The starting design is a nanobody modelled against a DUF218 domain-containing protein from Actinomycetaceae, with all three CDR loops resting on a patch made of a strand, nearby helices and loops. None of these binders has been made or tested, so the structures and binding outcomes are all computed predictions.

Target sequence: MTAIVVLGAGLRGTSPSPVLARRLDSAISLWNRRGKKDVLILSGGQGPDEKISEAAAMARYAVARGIHPAFLILEAESTSTEENLRFSSALLPTADKKIFLVTSTFHLPRALAWAKAVGLDATGVGASAPPLSFVKWTLREVAALIITLPKILRAQPNFPIRPD

Starting nanobody: QVQLVESGGGLVQTGDSLRLSCAASGRLSRFLYLGWFRQAPGKERELVAAIAGFDDSTYYADFAKGRFTISRDNAKNMLYLRMSSLKPEDTAVYYCAAGTGGRDFTSAEEYDYWGQGTQVTVSS

Predicted complex (target, then binder):
């Protein structure tokens, strides 16, 4: 059994943003192709401007598209990529650290770096983005990687880190 | 961590109604399921009702269908169980519970947070 971990992104109201919806569509497609048996860990807390957690919004989206709640696990406390991966690792249904990590293609490098740093064996699954969104998000990811790289290199598996 | 505190239990007569409340110290929307369980003396803890934290979908044990109603108020972080047509066999300690996993939301093992319980006693 392999867990599919889906990283949150912004919301529009209580619904996934277009970026987040594409991540969810990719995860649902993967879940279907793998025989509708994997656990989906929906990882994303509630930002200051959000009315619900991203995990809750993702759960509503997935259920509306035919995924029974029995396959869902919500990780709704994270506020950073490090916390997404660290808290999701603690929610894995088995001791096996192998996961599929679903996020936007522009975010994969940093997400996979954090996954490795926290001790996960992740296979990346990139969701597409519109061309203008891709450029914007890619520039943000470069900046974020520069800022967070020292933390990633010092990170230890299974230890909580409180990024702010 | 989230704290859950039940209230509203007590001694009632057969046929009475009673409303249990559960106050949460955190946001209910972080949970996949919120539930009420009960445990009668000498028996295992069993699900009474559950409600999805994200959209209000509900589930009821067979003994609760038609008599009990689970509901919640996200603004107040409150979970409720309205029990009507109470019977002596409903006598138990009632627990509020919350969980982030959903593989078997009818199993107590899937719930991470629990209240300390409130006694409901239904006399003949």
């Amino acid at each position: 059994m392999t867990a599919i971990v889906v990283l949150g992104a912004g919301l529009r109201g209580t619904s996934p943003s277009p970026v987040l919806a594409r991540r969810l569509d990719s995860a649902i497609s993967l879940w279907n192709r793998r025989g509708k048996k994997d656990v989906l860990i929906l990882s994303g807390g509630q930002g200051p401007d959000e009315k619900i957690s991203e995990a809750a919004a993702m759960a509503r989206y997935a259920v509306a598209r035919g995924i029974h709640p029995a396959f869902l696990i919500l990780e709704a406390e994270s506020t950073s990529t490090e916390e997404n991966l660290r808290f999701s690792s603690a929610l894995l249904p088995t001791a096996d650290k192998k996961i599929f990590l679903v996020t936007s293609t522009f975010h994969l490098p940093r997400a996979l770096a954090w996954a490795k740093a926290v001790g996960l064996d992740a296979t990346g699954v990139g969701a597409s983005a519109p061309p203008l969104s891709f450029v914007k998000w890619t520039l943000r990811e470069v900046a974020a990687l520069i800022i967070t790289l020292p933390k990633i290199l010092r990170a230890q598996p299974n230890f909580p880190i409180r990024p702010d | 961590q989230v704290q859950l505190v039940e209230s509203g239990g007590g001694l009632v007569q057969t046929g009475d109604s009673l409303r249990l409340s559960c106050a949460a110290s955190g946001r209910l929307s972080r949970f996949l399921y919120l539930g009420w369980f009960r445990q009668a003396p000498g028996k295992e803890r069993e699900l009474v009702a559950a409600i999805a934290g994200f959209d209000d979908s509900t589930y009821y044990a067979d003994f609760a269908k038609g008599r009990f109603t689970i509901s919640r108020d996200n603004a107040k972080n409150m979970l409720y169980l309205r029990m009507s047509s109470l019977k002596p066999e409903d006598t138990a300690v009632y627990y509020c519970a919350a969980g982030t996993g959903g593989r078997d939301f009818t199993s107590a093992e899937e719930y991470d947070y629990w209240g300390q319980g409130t006694q409901v006693t239904v006399s003949s």

Numbering runs sequentially along each chain and follows no antibody scheme. In CDR1, Arg27 hydrogen bonds to the target's Gln46, Arg30 forms a salt bridge with its Glu77, Leu32 lies against its Leu72 and Leu74, and Tyr33 meets its Pro69. In CDR2, Phe54 rests on a target helix at Ala56, Ala59, Arg60 and Val63. CDR3 attaches through backbone hydrogen bonds, from Thr100 to target Leu74, from Gly102 to target Ala70 and Leu72, and from Arg103 to target Ala70.

The first step is F31V, and predicted affinity goes down. The binder's Phe31, in CDR1, only grazes target Leu74, yet with valine there the nanobody cannot be placed reliably on the target. So small a contact does not explain the loss, though the ring may help support the loop's shape. Phe31 stays.

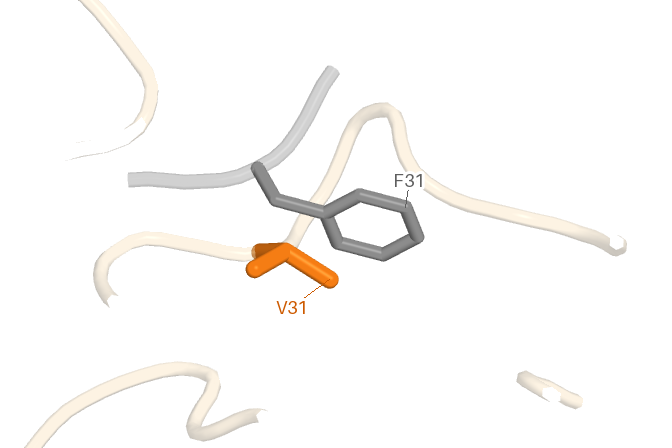
F31V, with the old side chain gray and the new one orange; target residues, blue in these close-ups, are too distant to appear here. Dashes in these pictures mark polar contacts in a single prediction; the text follows the consensus of the predictions, so the two can differ.

F54L renders the binder less potent in the prediction. The binder's Phe54 covers target Ala56, Ala59, Arg60 and Val63, and its backbone hydrogen bonds to Arg60. The leucine variant has no dependable bound structure. Alanines leave a shallow, nonpolar surface on a helix, which a flat ring probably covers better than a branched side chain. The starting design stands.

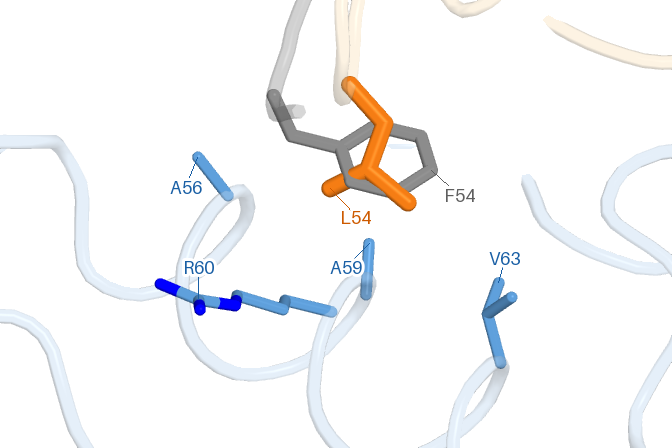
F54L beside target Ala56, Ala59, Arg60 and Val63.

The modelled effect of G102Q on binding is detrimental. The binder's Gly102 makes backbone hydrogen bonds to target Ala70 and Leu72, and with glutamine the docking becomes uncertain. Glycine permits close approaches and backbone angles that other residues find costly, and either could matter here. The replacement is dropped.

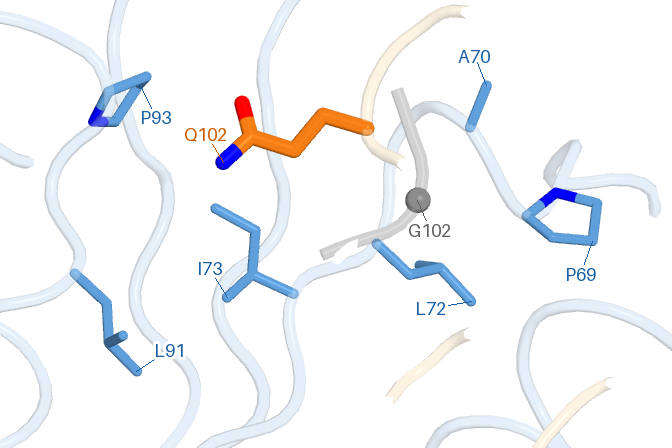
G102Q with target Pro69, Ala70, Leu72, Ile73, Leu91 and Pro93.

For R103N, still compared with the starting design, the predicted binding outcome is a loss. The binder's Arg103 bonds to target Ala70 backbone to backbone, which asparagine could in principle do too, but the variant finds no convincing position. The contacts leave this result unexplained, and arginine is kept.

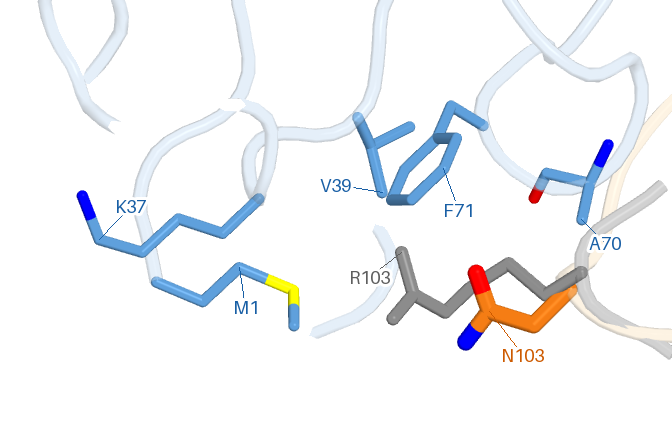
R103N laid onto the earlier design's pose, near target Met1, Lys37, Val39, Ala70 and Phe71.

With T100I, predicted affinity goes up sharply. The binder's Thr100 offers a backbone hydrogen bond to target Leu74. Isoleucine keeps that bond and adds side-chain packing against Ile73 on the target's strand and Leu91 on a neighbouring helix. Both threonine and isoleucine branch at the beta carbon, which suits an extended backbone, but isoleucine trades the hydroxyl for a larger hydrocarbon group.

The likely benefit is that more nonpolar surface gets buried, apparently enough to outweigh the loss of the bond from binder Gly102 to target Ala70. T100I is carried forward as the best design so far.

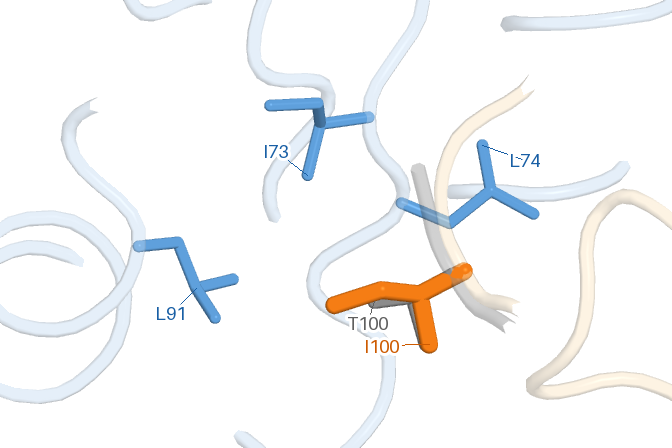
T100I beside target Ile73, Leu74 and Leu91.

Added to that design, R103L is predicted to make the binder less potent. Binder Arg103 now only brushes target Ala70, and leucine does the same. The difference appears next door, where binder Gly102 loses its backbone bond to target Leu72. This suggests that position 103 influences how the loop lies while touching little itself. Arginine stays.

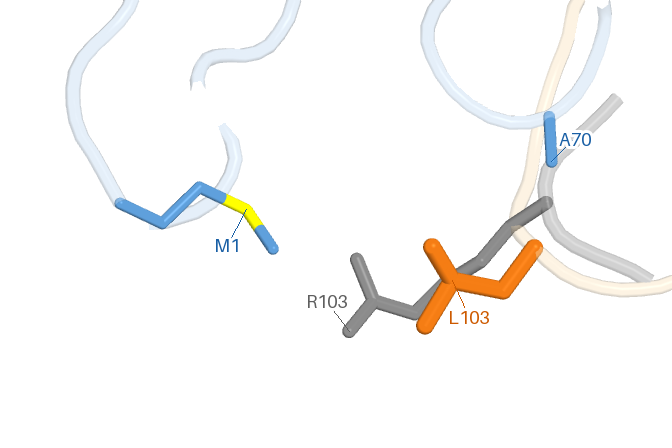
R103L with target Met1 and Ala70.

The computed effect of F54I is strongly detrimental. In the best design so far, the binder's ring still lies across target Ala56, Ala59, Arg60 and Val63, whereas the isoleucine variant yields no trustworthy complex and is set aside. As with leucine, being hydrophobic does not seem sufficient for this helix face.

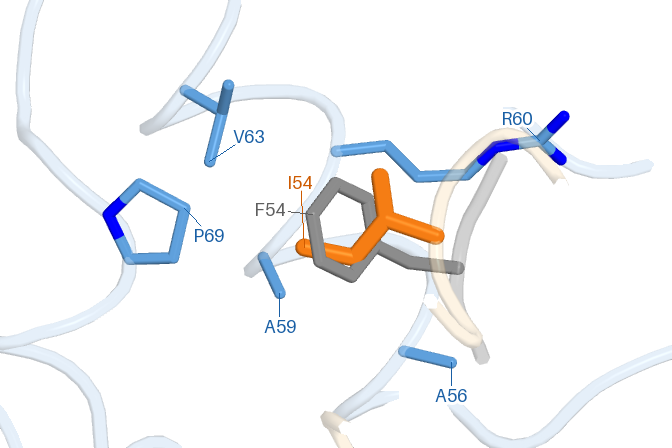
F54I with target Ala56, Ala59, Arg60, Val63 and Pro69.

Against the best design so far, the expected outcome for G102R is a large loss. Binder Gly102 holds a backbone hydrogen bond to target Leu72, while arginine lacks that bond and merely skims target Pro69, Ala70 and Leu72. Taken with the glutamine result, this suggests that a long side chain keeps the loop from settling against the strand. Glycine remains.

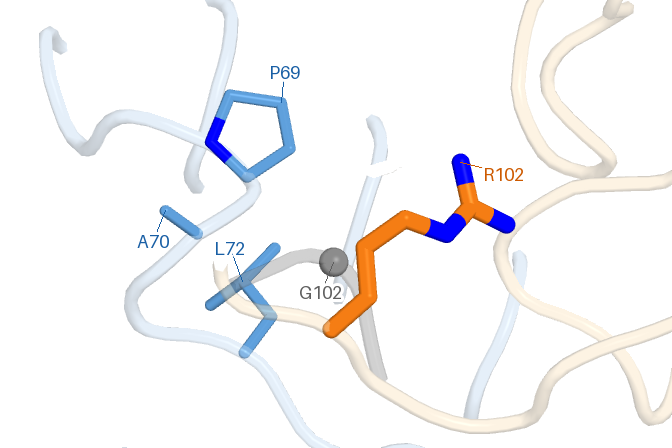
G102R beside target Pro69, Ala70 and Leu72.

With D55E, predicted affinity is essentially flat. The binder's Asp55, in CDR2, makes marginal contact with target Arg60, and the longer glutamate comes just within reach of Val63 as well. The charge is unchanged and neither acid forms a salt bridge with the arginine, which fits a position at the rim of the interface. The replacement is not adopted.

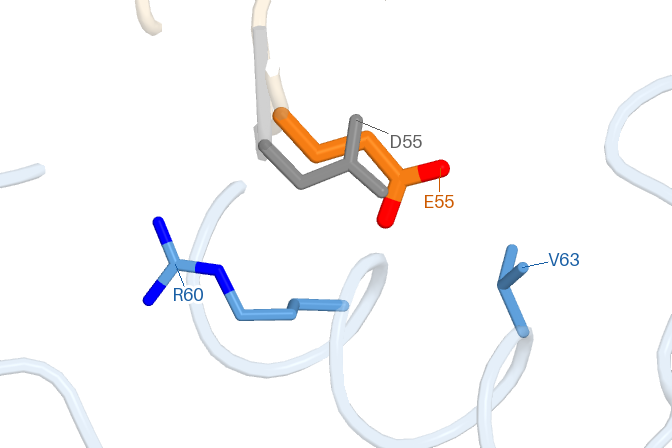
D55E with target Arg60 and Val63.

F54D renders the binder far less potent in the model. Where binder Phe54 covers the target's Ala56, Ala59, Arg60 and Val63, aspartate leaves no credible bound arrangement. An acid might look like a partner for Arg60, but the rest of the patch is nonpolar, and losing the ring while bringing a charge there is probably expensive. Phe54 is retained.

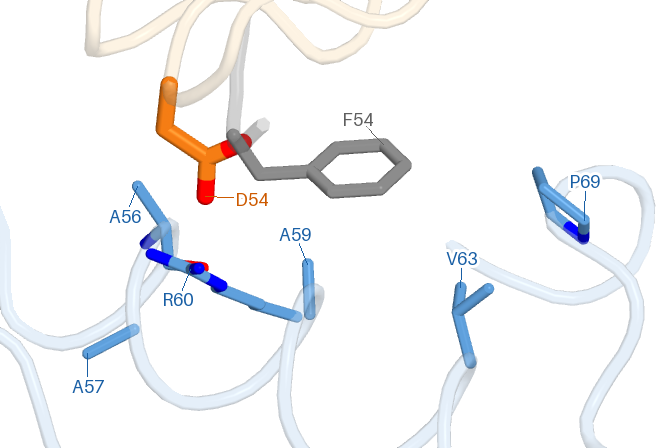
F54D laid onto the earlier design's pose, with target Ala56, Ala57, Ala59, Arg60, Val63 and Pro69.

The predicted effect of F54L, this time on the design carrying T100I, is severely detrimental. Binder Phe54's packing on the target helix again gives way to a complex that cannot be placed with confidence. The improved CDR3 contact evidently does not make up for losing the ring in CDR2, so the design is unchanged.

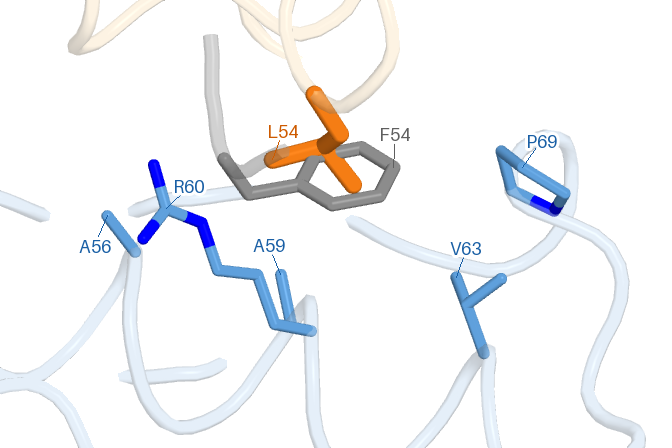
F54L among target Ala56, Ala59, Arg60, Val63 and Pro69.

For G101V, compared with the best design so far, the modelled binding outcome is a gain. Binder Gly101 has only glancing contact with target Leu72 and Ile73. Valine puts a side chain against Ile73, and the neighbouring binder Ile100 picks up packing on target Leu74.

A small beta-branched residue suits this hydrophobic strand, and it may also make the loop less floppy than glycine does. The adjacent glycines at 101 and 102 thus seem to have different jobs, although they have received different replacements. The best design so far becomes T100I+G101V.

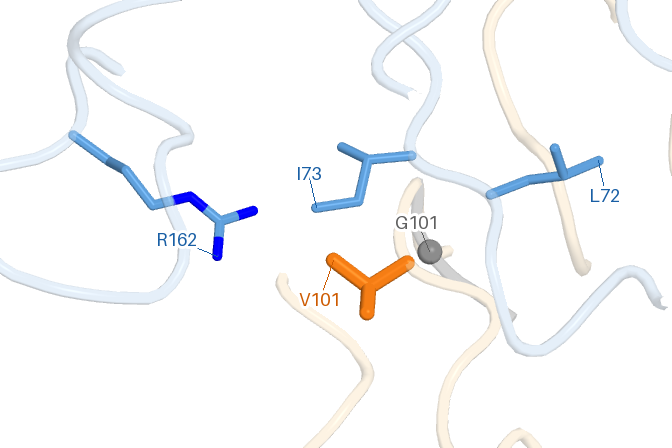
G101V with target Leu72, Ile73 and Arg162.

With F54I on this new background, predicted affinity falls steeply. Binder Phe54 now contacts target Ala59, Arg60, Val63 and Pro69, with a hydrogen bond from its backbone to Arg60. Isoleucine once more leaves the binding mode unresolved, so the preference for the ring seems to survive a small shift in its surroundings. The replacement is discarded.

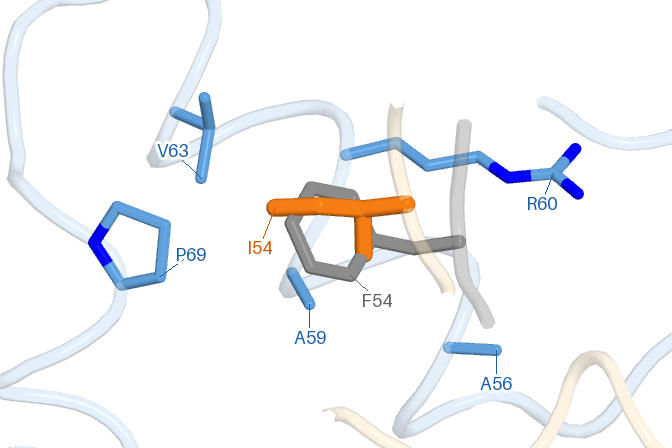
F54I next to target Ala56, Ala59, Arg60, Val63 and Pro69.

R103L is expected to render the T100I+G101V design much less potent. Binder Arg103 still hardly meets target Ala70, but this time the leucine variant has no reliable placement at all. Direct contacts cannot account for so large a drop. An effect on loop shape would fit both the asparagine and leucine results, though that remains a guess. Arg103 is kept.

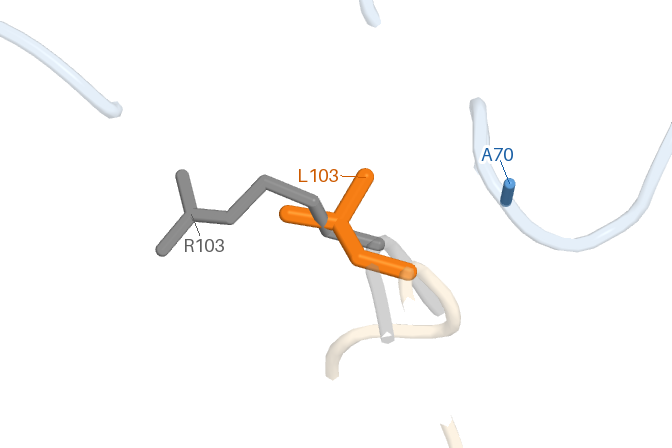
R103L beside target Ala70.

The computed effect of I100L on binding is roughly neutral. Binder Ile100 lies against target Leu74 and Leu91 and shares a backbone hydrogen bond with Leu74. Leucine keeps the bond without that packing, so the contacts do not explain why it fares about as well. Possibly, with binder Val101 covering target Ile73, the exact shape at 100 matters little. Isoleucine stays.

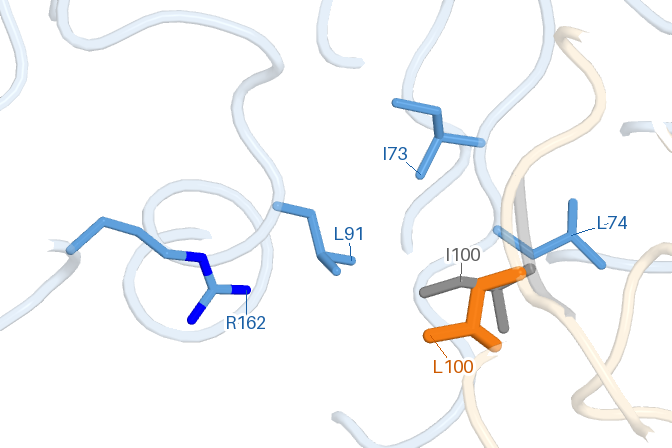
I100L with target Ile73, Leu74, Leu91 and Arg162.

The predicted outcome for F54G, relative to the best design so far, is a heavy loss. Glycine removes the whole binder side chain that rests on target Ala59, Arg60, Val63 and Pro69, and no well-defined complex emerges. It could in principle still supply the backbone bond to Arg60, which again points to the ring as the important part. Phenylalanine remains.

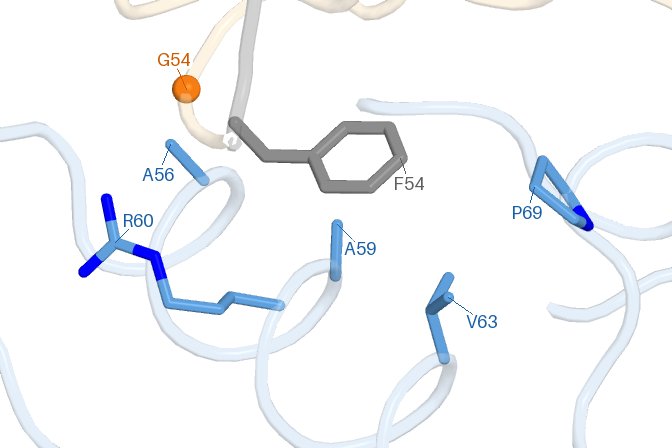
F54G laid onto the earlier design's pose, with target Ala56, Ala59, Arg60, Val63 and Pro69.

The best design overall is T100I+G101V. It is predicted to bind far better than the starting nanobody, with moderate confidence in the modelled interface.

Final sequence: QVQLVESGGGLVQTGDSLRLSCAASGRLSRFLYLGWFRQAPGKERELVAAIAGFDDSTYYADFAKGRFTISRDNAKNMLYLRMSSLKPEDTAVYYCAAGIVGRDFTSAEEYDYWGQGTQVTVSS

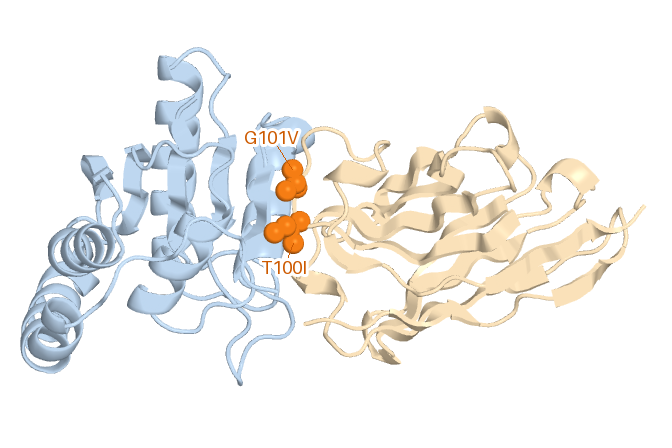
The whole final complex, with the target pale blue, the binder pale orange and the side chains changed by T100I+G101V as orange spheres.

Against this target, the predictions favor a CDR3 that pairs its backbone with the strand from Leu72 to Leu74 and covers the adjoining nonpolar surface. That means an aliphatic side chain at binder position 100, near target Leu74 and Leu91, where isoleucine and leucine fare similarly once Val101 is present. It also means valine at 101 against target Ile73, and glycine at 102 to keep the backbone bond to target Leu72. In CDR2 they favor phenylalanine at 54, lying on target Ala59, Arg60, Val63 and Pro69. Other aromatic residues there are untested.

CDR1 supplies the rest of the final interface. Its Arg27 and Ser29 hydrogen bond to target Gln46, and Ser29 also touches target Ile52 and bonds with Ser53. Binder Arg30 pairs with target Glu77, and binder Leu32 sits on target Leu72 and Leu74. These binder positions are never varied, so the case for keeping them rests on the modelled contacts alone.

The predictions accept either acid at binder position 55. They argue against aliphatic residues, aspartate or glycine at 54, long polar side chains at 102, valine at 31, and asparagine or leucine at 103. The binder's Phe31 and Arg103 are worth remembering, because a residue that scarcely touches the target can still be costly to replace.